Tuning a minibinder against an ABC transporter ATP-binding protein

The chemical problem at this site is that greasy side chains sit among charged ones and exposed loop backbone, so a binder has to cover the nonpolar surface without stranding polar groups. The target is amino acid/amide ABC transporter ATP-binding protein 2 (HAAT family) from Actinomycetes, and the binder is a 93-residue helical miniprotein. Every structure and binding effect here is a model's presumably reasonable guess, and none is measured.

Target sequence: MILSAEDVYGGYGTRRVLHGISIQVDAGQCVAVVGANGVGKSTLLRSIAGQVPLLSGRVMLDGEDVSGQASSKLVRKGLVLCPEGRHLFSGLTVRENLIMGVTPLKVNAADTEFRIAAAAEMFPVIRERARQAAGTLSGGEQQMVAIARALVARPRVMILDEPTLGLSPIMTDTVIAAIQQIVADGTAVLLAEQNVRASLAISDFGYVIEGGRVVVSGTGADLLDDAAVVAAYLGIEAEIAAPE

Starting binder: MYEFLKKLDLDQKIDLFSFIFDVVDAAEEFGVDDPEDFLDKVVENVKNEGLKERFEKLAQELGYDTPEEFLEENGDDLVELLFEILEDFDKRR

Backbone model:
């Protein structure tokens, strides 16, 4: 496995949020972490990415213990987090935001140009709006630029925290297609989404989290086909959406 | 928008951004929360020989004789950019 979290406990101050979570992701695999809001999905992703301290357990990246390492060091080792929300530098252009994506790697201008050009093949907004300030883009465009910024670092593992949140159906489809291509190109993807059915549909494996624990896991297809699992752990959102 | 960035080529932007990240990392170690405190900490960190030499080289690369000359012309914009990057670090943590 290229990425594993092993018996991870974590939280904020005195509040424990993660209660012994173990997950694995392999190269070219898409793995979903699903559950209700507030069950620890973002805390888990940030703990793996070095942004939230671990209380105990460990994070392994390609056989190396990287627990507690700063996110800038993890980027150089090929682990990149694309966090929830708008984390672009809004006063910088689209192109400048992509340059920031490779800055920790200390690559030269020629390699930087190659990486940006490669990202622009997947995300035309990079080419079309290169000189536009990132803060003036639509939310969907900003999300594509955020994923492209992560991609220019050529990560082995890309962590995506709710990458389709708040997007139109068309932009959601575009982001999902990009994720699928990134996985097809051999990148390991770990993602959390509010849209549980959509995330499991594109994932090779899923972990259902409740109360800071993994309560069930399986292939994305198996979890979607298990009506009892859907009803027990995913049914509140399915019930709200079902009349359609 | 940062007007002074429009004058820079790709190599210059790479060097500037790398320097800014190292300054922000140093500022986080010292807990800088305020733009005026940040300027004081930049001066303190420039006394650190590694960062001082890099800033001098950067200013020369950008066409200025001294770091002070660069800051006189571009200091307000540089501080604003550094603060935006520092705020982004705070939001991640």
């Amino acid at each position: 496995m290229i990425l594993s979290a092993e018996d991870v406990y974590g939280g904020y101050g005195t509040r424990r949020v993660l209660h012994g979570i173990s997950i694995q992701v392999d190269a070219g695999q898409c793995v979903a972490v699903v559950g209700a809001n507030g069950v620890g999905k973002s805390t888990l992703l940030r703990s793996i990415a070095g942004q939230v301290p671990l209380l105990s357990g460990r994070v392994m990246l390609d056989g190396e213990d990287v627990s507690g390492q700063a996110s800038s060091k993890l980027v150089r080792k090929g682990l990149v987090l694309c966090p929830e929300g708008r984390h672009l530098f809004s006063g910088l252009t689209v192109r400048e935001n992509l340059i920031m994506g490779v800055t920790p790697l200390k690559v030269n201008a020629a390699d930087t140009e190659f990486r940006i050009a490669a990202a622009a093949e997947m995300f035309p907004v990079i080419r079309e709006r290169a000189r536009q300030a990132a803060g003036t883009l639509s939310g969907g465009e900003q999300q594509m630029v955020a994923i492209a910024r992560a991609l220019v670092a050529r990560p082995r593992v890309m962590i995506l925290d709710e990458p389709t949140l708040g997007l139109s159906p068309i932009m959601t489809d575009t982001v999902i297609a990009a994720i699928q291509q990134i996985v097809a190109d051999g990148t390991a993807v770990l993602l959390a989404e509010q849209n549980v059915r959509a995330s499991l549909a594109i994932s090779d494996f899923g972990y259902v989290i409740e109360g800071g624990r993994v309560v069930v896991s399986g292939t994305g297809a198996d979890l979607l086909d298990d009506a009892a699992v859907v009803a027990a752990y995913l049914g509140i959102e399915a019930e709200i959406a079902a009349p359609e | 928008m940062y007007e002074f960035l429009k004058k820079l080529d790709l190599d210059q932007k790479i060097d500037l951004f790398s320097f800014i990240f190292d300054v922000v990392d140093a500022a986080e170690e010292f807990g800088v929360d305020d733009p005026e405190d940040f300027l004081d900490k930049v001066v303190e960190n420039v006394k650190n020989e590694g960062l001082k030499e890099r800033f001098e080289k950067l200013a020369q690369e950008l066409g200025y004789d001294t770091p002070e000359e660069f800051l006189e012309e571009n200091g307000d914009d540089l501080v604003e950019l550094l603060f935006e990057i520092l705020e982004d670090f705070d939001k991640r943590r």

The binder begins with its second helix against the target's Glu96 to Thr112 stretch and its fifth against the target's Phe89 to Leu92 loop. Each round mutates the incumbent, meaning the best design so far.

Round 1. R92P replaces an arginine in the binder's tail that lies near a like charge, the target's Arg149. The binder bearing it is predicted to stick about as well as the incumbent, which stays. The proline rests on the target's Tyr12, while binder Arg54 comes near target Lys106, so one repulsion may simply be traded for another.

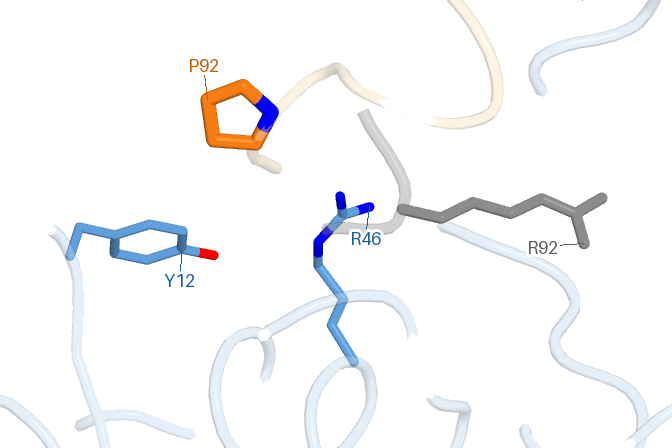
R92P near the target's Tyr12 and Arg46, with the old binder overlaid on the new pose, the old side chain gray, the new one orange and target residues blue. Each close-up shows one of several predicted models, with close polar atoms joined by dashes; the text counts only contacts that most of the models share.

Round 2. L10V, L81V, I85L and R92Q go in together. In the binder's second helix, Leu10 contacts the target's Ile99, Ala109 and Thr112; in its fifth, Leu81 meets target Leu92, and Ile85 meets target Phe89 and Met100. The tail's Arg92 still faces the target's Arg149. Per the model, binding moves sharply downward, and the mutations are dropped. No reliable complex emerges. Reshaping so much hydrophobic surface plausibly spoils the fit, but no single mutation can be blamed.

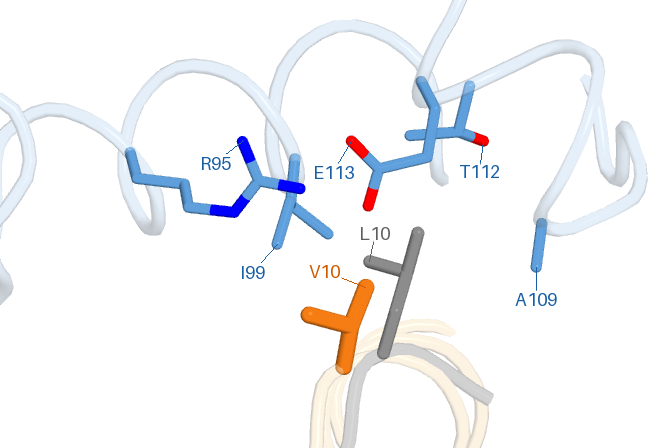
L10V among the target's Arg95, Ile99, Ala109, Thr112 and Glu113.

Round 3. F17W enlarges a ring in the binder's second helix that lies on the target's Glu96, Ile99 and Met100. Versus the incumbent, it is predicted to bind far worse and is discarded. The model cannot place the binder with any certainty, which suggests a space that fits phenylalanine but not tryptophan.

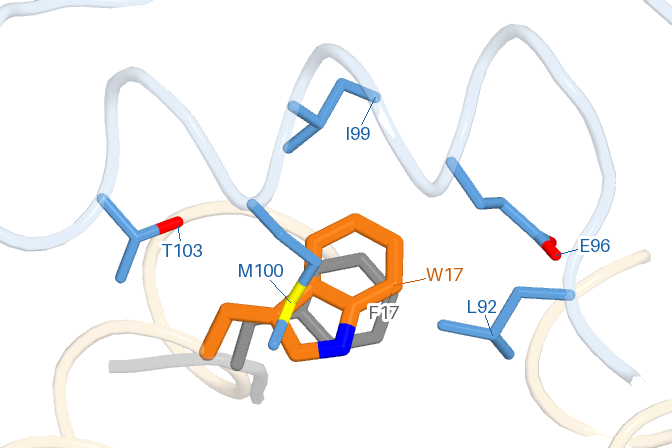
F17W with the target's Leu92, Glu96, Ile99, Met100 and Thr103.

Round 4. F89Y adds a hydroxyl to the binder's own Phe89, a fifth-helix residue with no lasting target contact. The binder bearing it is expected to stick about as well as the incumbent, so phenylalanine stays. Tyrosine finds no partner either, which probably explains the tie, though binder Arg54 again approaches target Lys106.

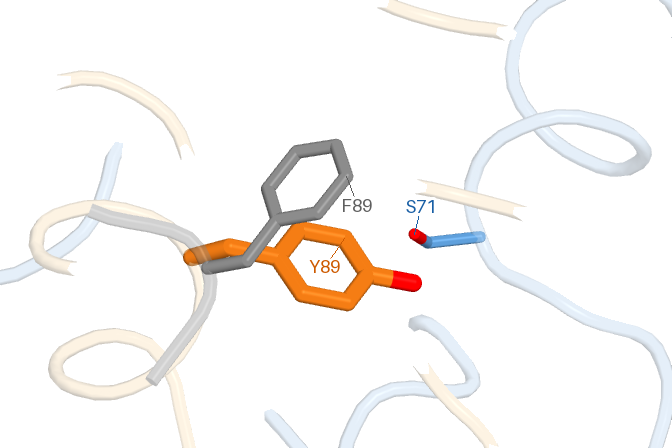
Binder mutation F89Y beside the target's Ser71.

Round 5. The mutations are L5F, F17H, F21Y and E84L. In the binder's first helix, Leu5 grazes the target's Leu92 and Glu96. Binder Phe17 and Phe21 cover the target helix from Glu96 to Pro104, while binder Glu84 leans on target Phe89 and hydrogen-bonds to the backbone of Ser90 and Gly91. Per the model, binding falls steeply, and the incumbent stands. There is no dependable pose to inspect. Polar rings on a greasy patch and lost hydrogen bonds are both plausible, unseparated causes.

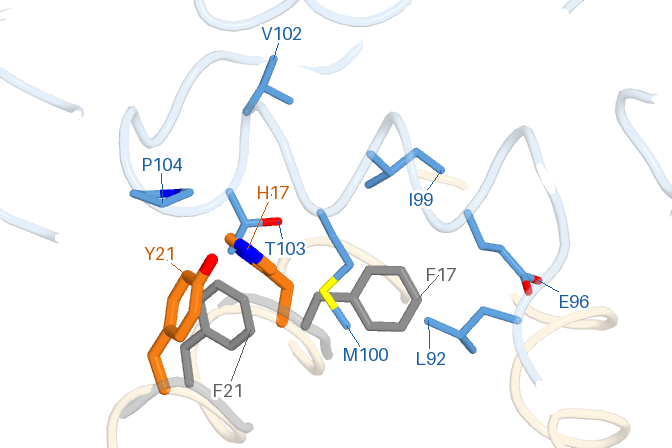
F17H and F21Y overlaid on the earlier pose, along the target's Glu96, Ile99, Met100, Thr103 and Pro104.

Round 6. L81A trims the binder's fifth-helix leucine that touches the target's Leu92. Versus the incumbent, predicted binding is far worse, so leucine stays. The docking becomes uncertain. That is a big effect for a modest contact, so the leucine may also brace the binder's own helices.

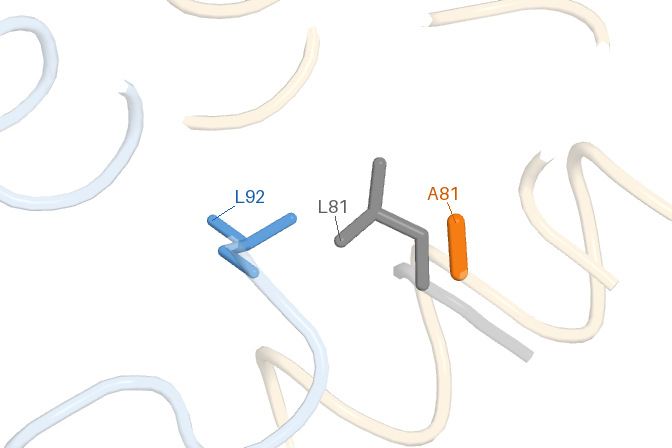
L81A opposite the target's Leu92.

Round 7. L5H changes the binder's first-helix leucine that only brushes the target's Leu92 and Glu96. The binder bearing it is predicted to stick far worse than the incumbent and is set aside. No convincing complex forms, and such light contacts hardly explain why. Perhaps a ring fits poorly where this helix meets the rest of the binder.

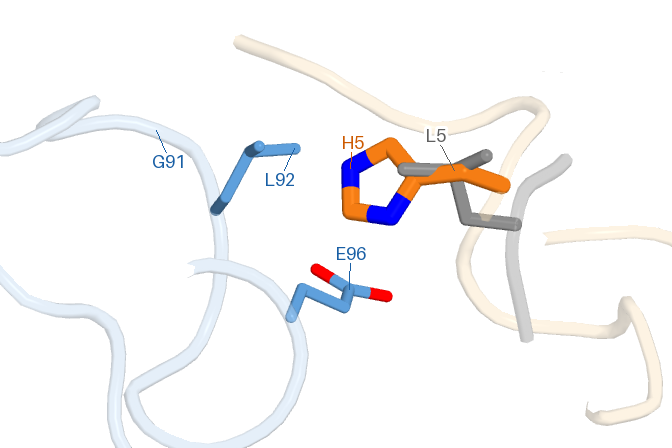
L5H near the target's Gly91, Leu92 and Glu96.

Round 8. K13R alters a lysine in the binder's second helix that lies against the target's Glu96 and forms a salt bridge with it. Per the model, binding moves a long way down, and lysine is retained. The binder has no settled pose. Since the charge is unchanged, arginine's longer reach and broad, flat tip are the likely trouble.

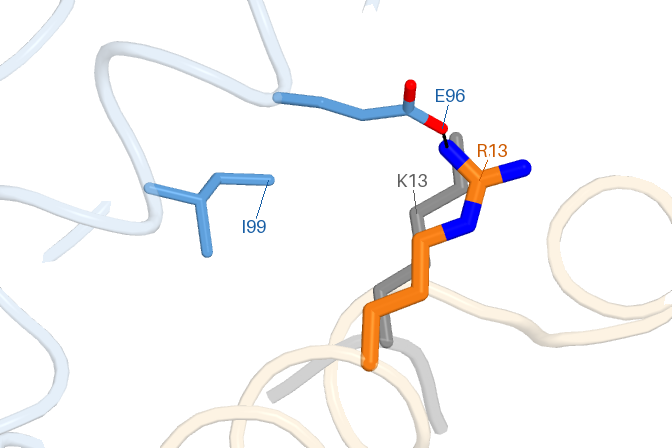
K13R beside the target's Glu96 and Ile99.

Round 9. Y2N, I14V and S18G shrink three binder residues. Tyr2, at the N-terminus, covers the target's Gly91 and Leu92; in the second helix, Ile14 contacts target Ala109, and Ser18 skims target Thr103 and Lys106. Versus the incumbent, the set is predicted to bind worse and is not kept. Binder Val14 reaches the target's Ala109 and Thr112, and binder Asp11 also meets Ala109, but Asn2 and Gly18 only graze target Gly91 and Thr103, respectively. Losing the ring and putting glycine in a helix could each contribute.

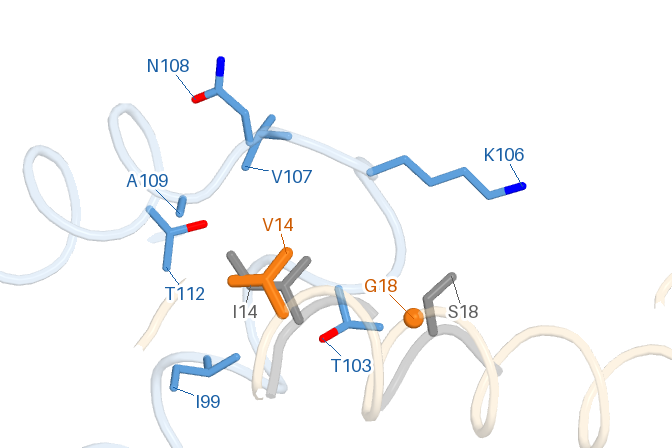
I14V and S18G near the target's Ile99, Thr103, Lys106, Ala109 and Thr112.

Round 10. D25E lengthens an acid in the binder's second helix that has no regular partner on the target. The binder bearing it is predicted to stick better and becomes the incumbent. Glu25 hydrogen-bonds to the target's Ser72 and forms a salt bridge with its Arg76, while binder Arg92 settles against target Gln51. One extra methylene apparently brings the same charge within reach.

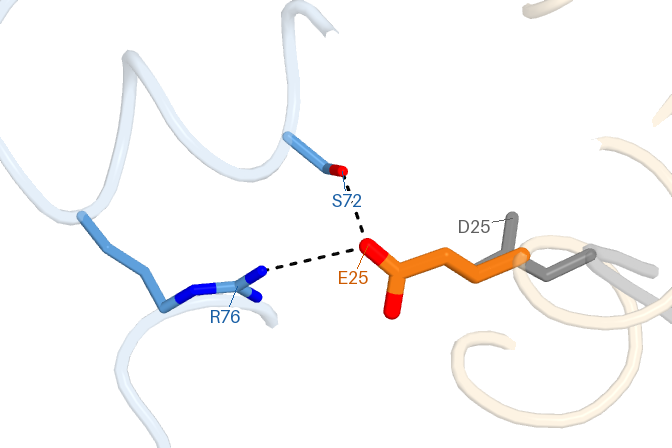
D25E with the target's Ser72 and Arg76.

Round 11. Next come Y2F, L5F, D11G and R93Y. Binder Tyr2 sits on the target's Gly91 and Leu92, and binder Leu5 on its Glu96. The binder's Asp11 lightly touches target Ala109, and its terminal Arg93 brushes target Tyr12, Gln51 and Val52. Per the model, binding drops heavily, so all are discarded. No trustworthy pose results. Every ring tried at position 5 has accompanied a large loss, making L5F a suspect, though glycine could also loosen the second helix.

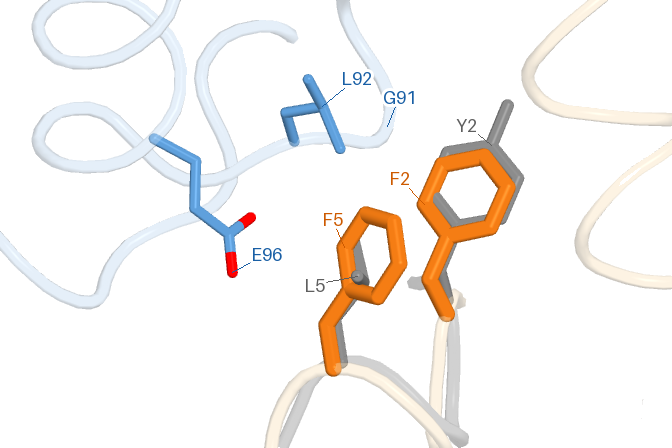
Y2F and L5F by the target's Gly91, Leu92 and Glu96.

Round 12. D88F replaces an acid in the binder's fifth helix that presses against the target's Phe89. Versus the incumbent, it is predicted to bind better and is carried forward. The new ring contacts the target's Phe89 and Arg149. The binder's own Phe89 now lies on target Ser72 and Pro104 and makes a backbone hydrogen bond to Ser71, although binder Arg92 leaves target Gln51. An aromatic face probably suits a neighboring ring and an arginine better than a partly buried carboxylate does.

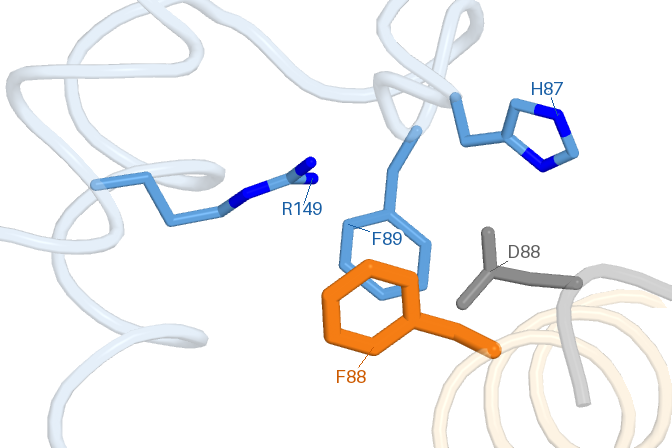
D88F with the target's His87, Phe89 and Arg149.

Round 13. D11E, F17W and F21H all fall in the binder's second helix. Asp11 skims the target's Ala109, Phe17 lies on its Leu92, Glu96, Ile99 and Met100, and Phe21 on its Ser72, Thr103 and Pro104. The binder bearing them is expected to stick far worse than the incumbent, which stays. Its placement is unreliable. F17W did this alone in round 3, so it may suffice here.

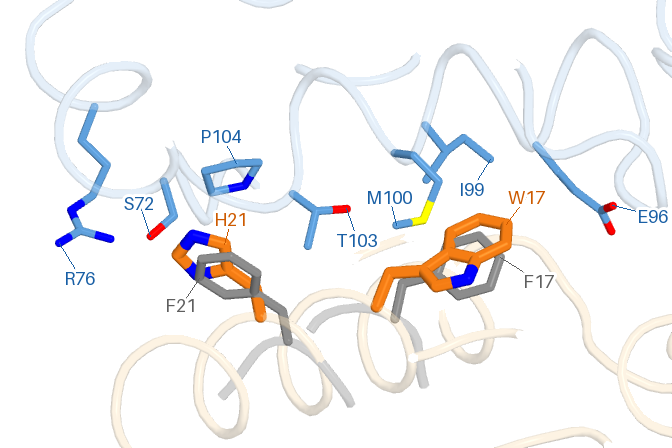
F17W and F21H facing the target's Ser72, Glu96, Ile99, Met100, Thr103 and Pro104.

Round 14. This round combines I14L, E25Q, E29Q and F88M. Binder Ile14 touches the target's Ala109 and Thr112, Glu25 pairs with its Arg76, Glu29 has no stable partner, and Phe88 meets its Phe89 and Arg149. Per the model, binding moves downward, and the incumbent holds. Leu14 shifts to target Ile99 and Ala109, Gln25 loses the salt bridge, and Gln29 stays unengaged. Met88 contacts target His87 and Phe89 but not Arg149, and the binder's Phe89 lets go. Undoing the interactions from rounds 10 and 12 is the likeliest cause.

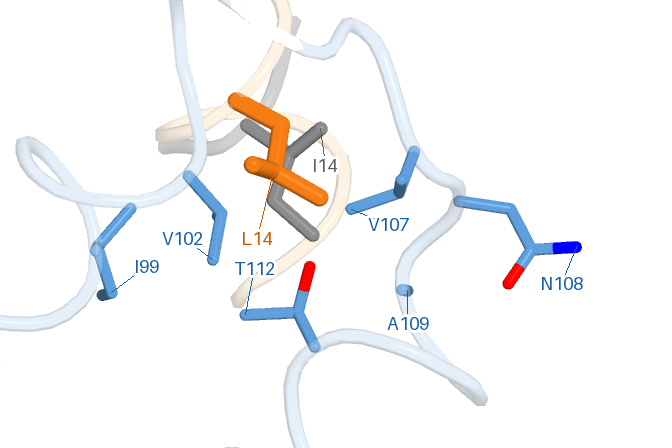
I14L among the target's Ile99, Val102, Val107, Ala109 and Thr112.

Round 15. D22I changes an acid in the binder's second helix that forms a salt bridge with the target's Lys106. Versus the incumbent, it is predicted to bind worse, so aspartate remains. Isoleucine finds no steady contact, binder Ser18 loses its hydrogen bond to Lys106, and binder Phe21 leaves target Ser72. The acid seems to hold the lysine where the serine can reach it too.

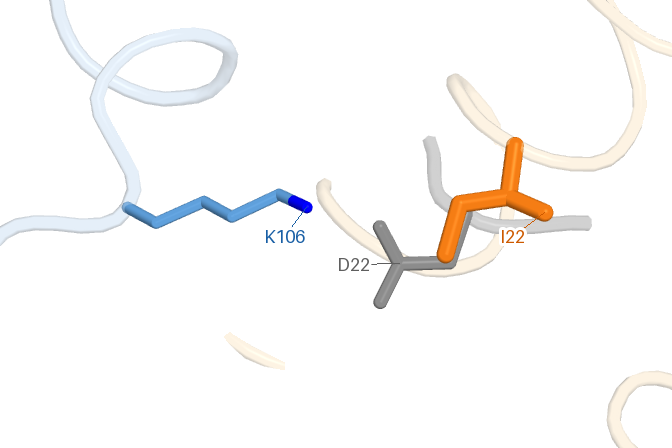
D22I near the target's Lys106.

Round 16. K6R, L16F and R92P are tested together. Binder Lys6 and Leu16, in the first and second helices, have no consistent target contacts, and the tail's Arg92 now rests on target Pro53. The binder bearing them is predicted to stick better and takes over as incumbent. Arg6 forms a salt bridge with the target's Glu96 and hydrogen-bonds to its Gly91 backbone. Phe16 stays off the target, and Pro92 just grazes target Gly50. Binder Phe88 gains a backbone hydrogen bond to target Gln51, while binder Met1 and Lys91 lose contacts. Arg6 is an appealing explanation, but it is never tested alone.

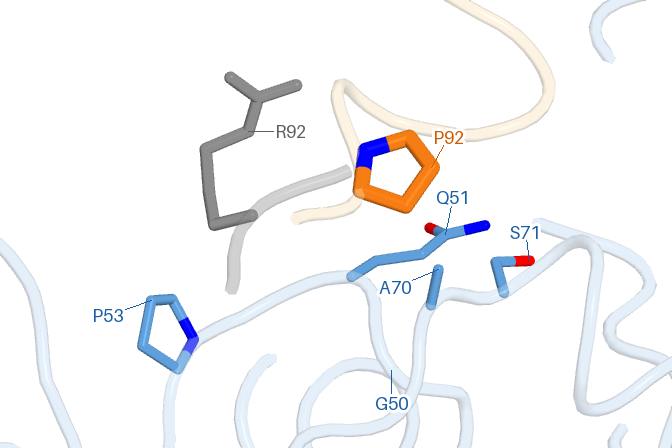
R92P near the target's Gly50, Gln51, Pro53, Ala70 and Ser71.

Round 17. The mutations are Y2F, F21L, L86R and D90G. Binder Tyr2 covers the target's Gly91 and Leu92, and Phe21 its Ser72, Thr103 and Pro104. Leu86 in the fifth helix has no fixed partner, and Asp90 in the tail touches target Gln51. Per the model, binding moves upward, and all are kept. Phe2 and Leu21 preserve the old contacts, and Arg86 adds none. Binder Gly90 makes a main-chain hydrogen bond with target Ser71, and binder Phe89 does so with Ser71 and Ser72. Binder Phe17 gains target Thr103, while binder Leu81 leaves target Leu92. Glycine may let the tail fold closer, though the credit cannot be divided.

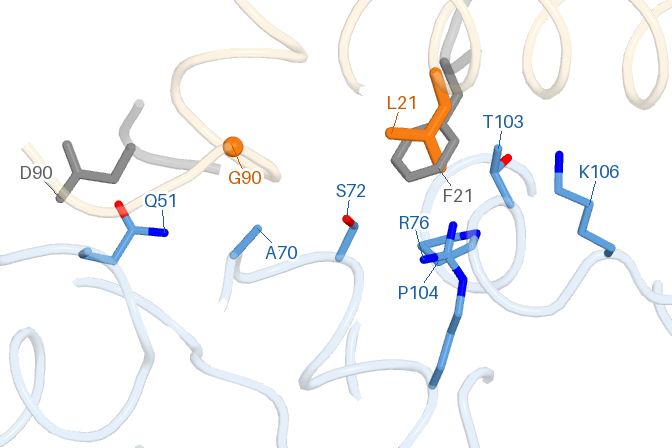
F21L and D90G with the target's Gln51, Ala70, Ser72, Thr103 and Pro104.

The best design overall carries Y2F, K6R, L16F, F21L, D25E, L86R, D88F, D90G and R92P. It is predicted to bind far better than the start, with a confidently modelled interface.

Final binder: MFEFLRKLDLDQKIDFFSFILDVVEAAEEFGVDDPEDFLDKVVENVKNEGLKERFEKLAQELGYDTPEEFLEENGDDLVELLFEIREFFGKPR

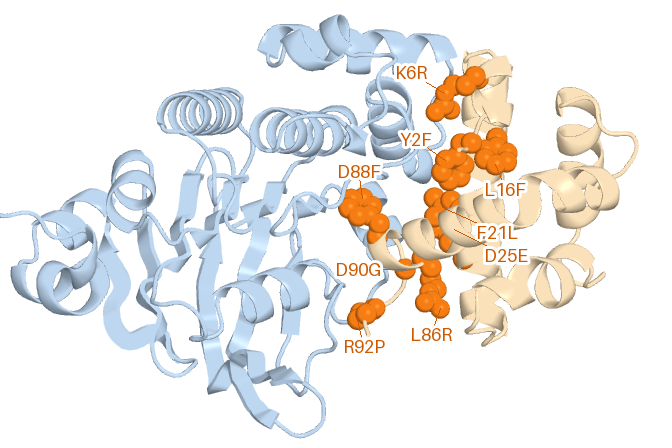
The final complex, with the target pale blue, the binder pale orange and the side chains that differ from the start as orange spheres.

For this target, the predictions favor a snug hydrophobic center. That means binder Phe17 on the target's Ile99 and Met100, with aliphatic side chains at binder positions 10, 14 and 85, and leucine at 5 and 81. Phenylalanine or leucine serves at 21, phenylalanine or tyrosine at 2, and phenylalanine at 88 suits the target's Phe89 and Arg149.

Around that center, they favor opposite charges of suitable length: binder Lys13 and probably Arg6 for target Glu96, binder Asp22 for target Lys106, and binder Glu25 for target Arg76. A tail that can lay its backbone along the target's Ser71 and Ser72 also appears helpful. They argue against tryptophan at 17, histidine at 5, arginine at 13, alanine at 81, and giving up the acids that pair with the target's basic rim.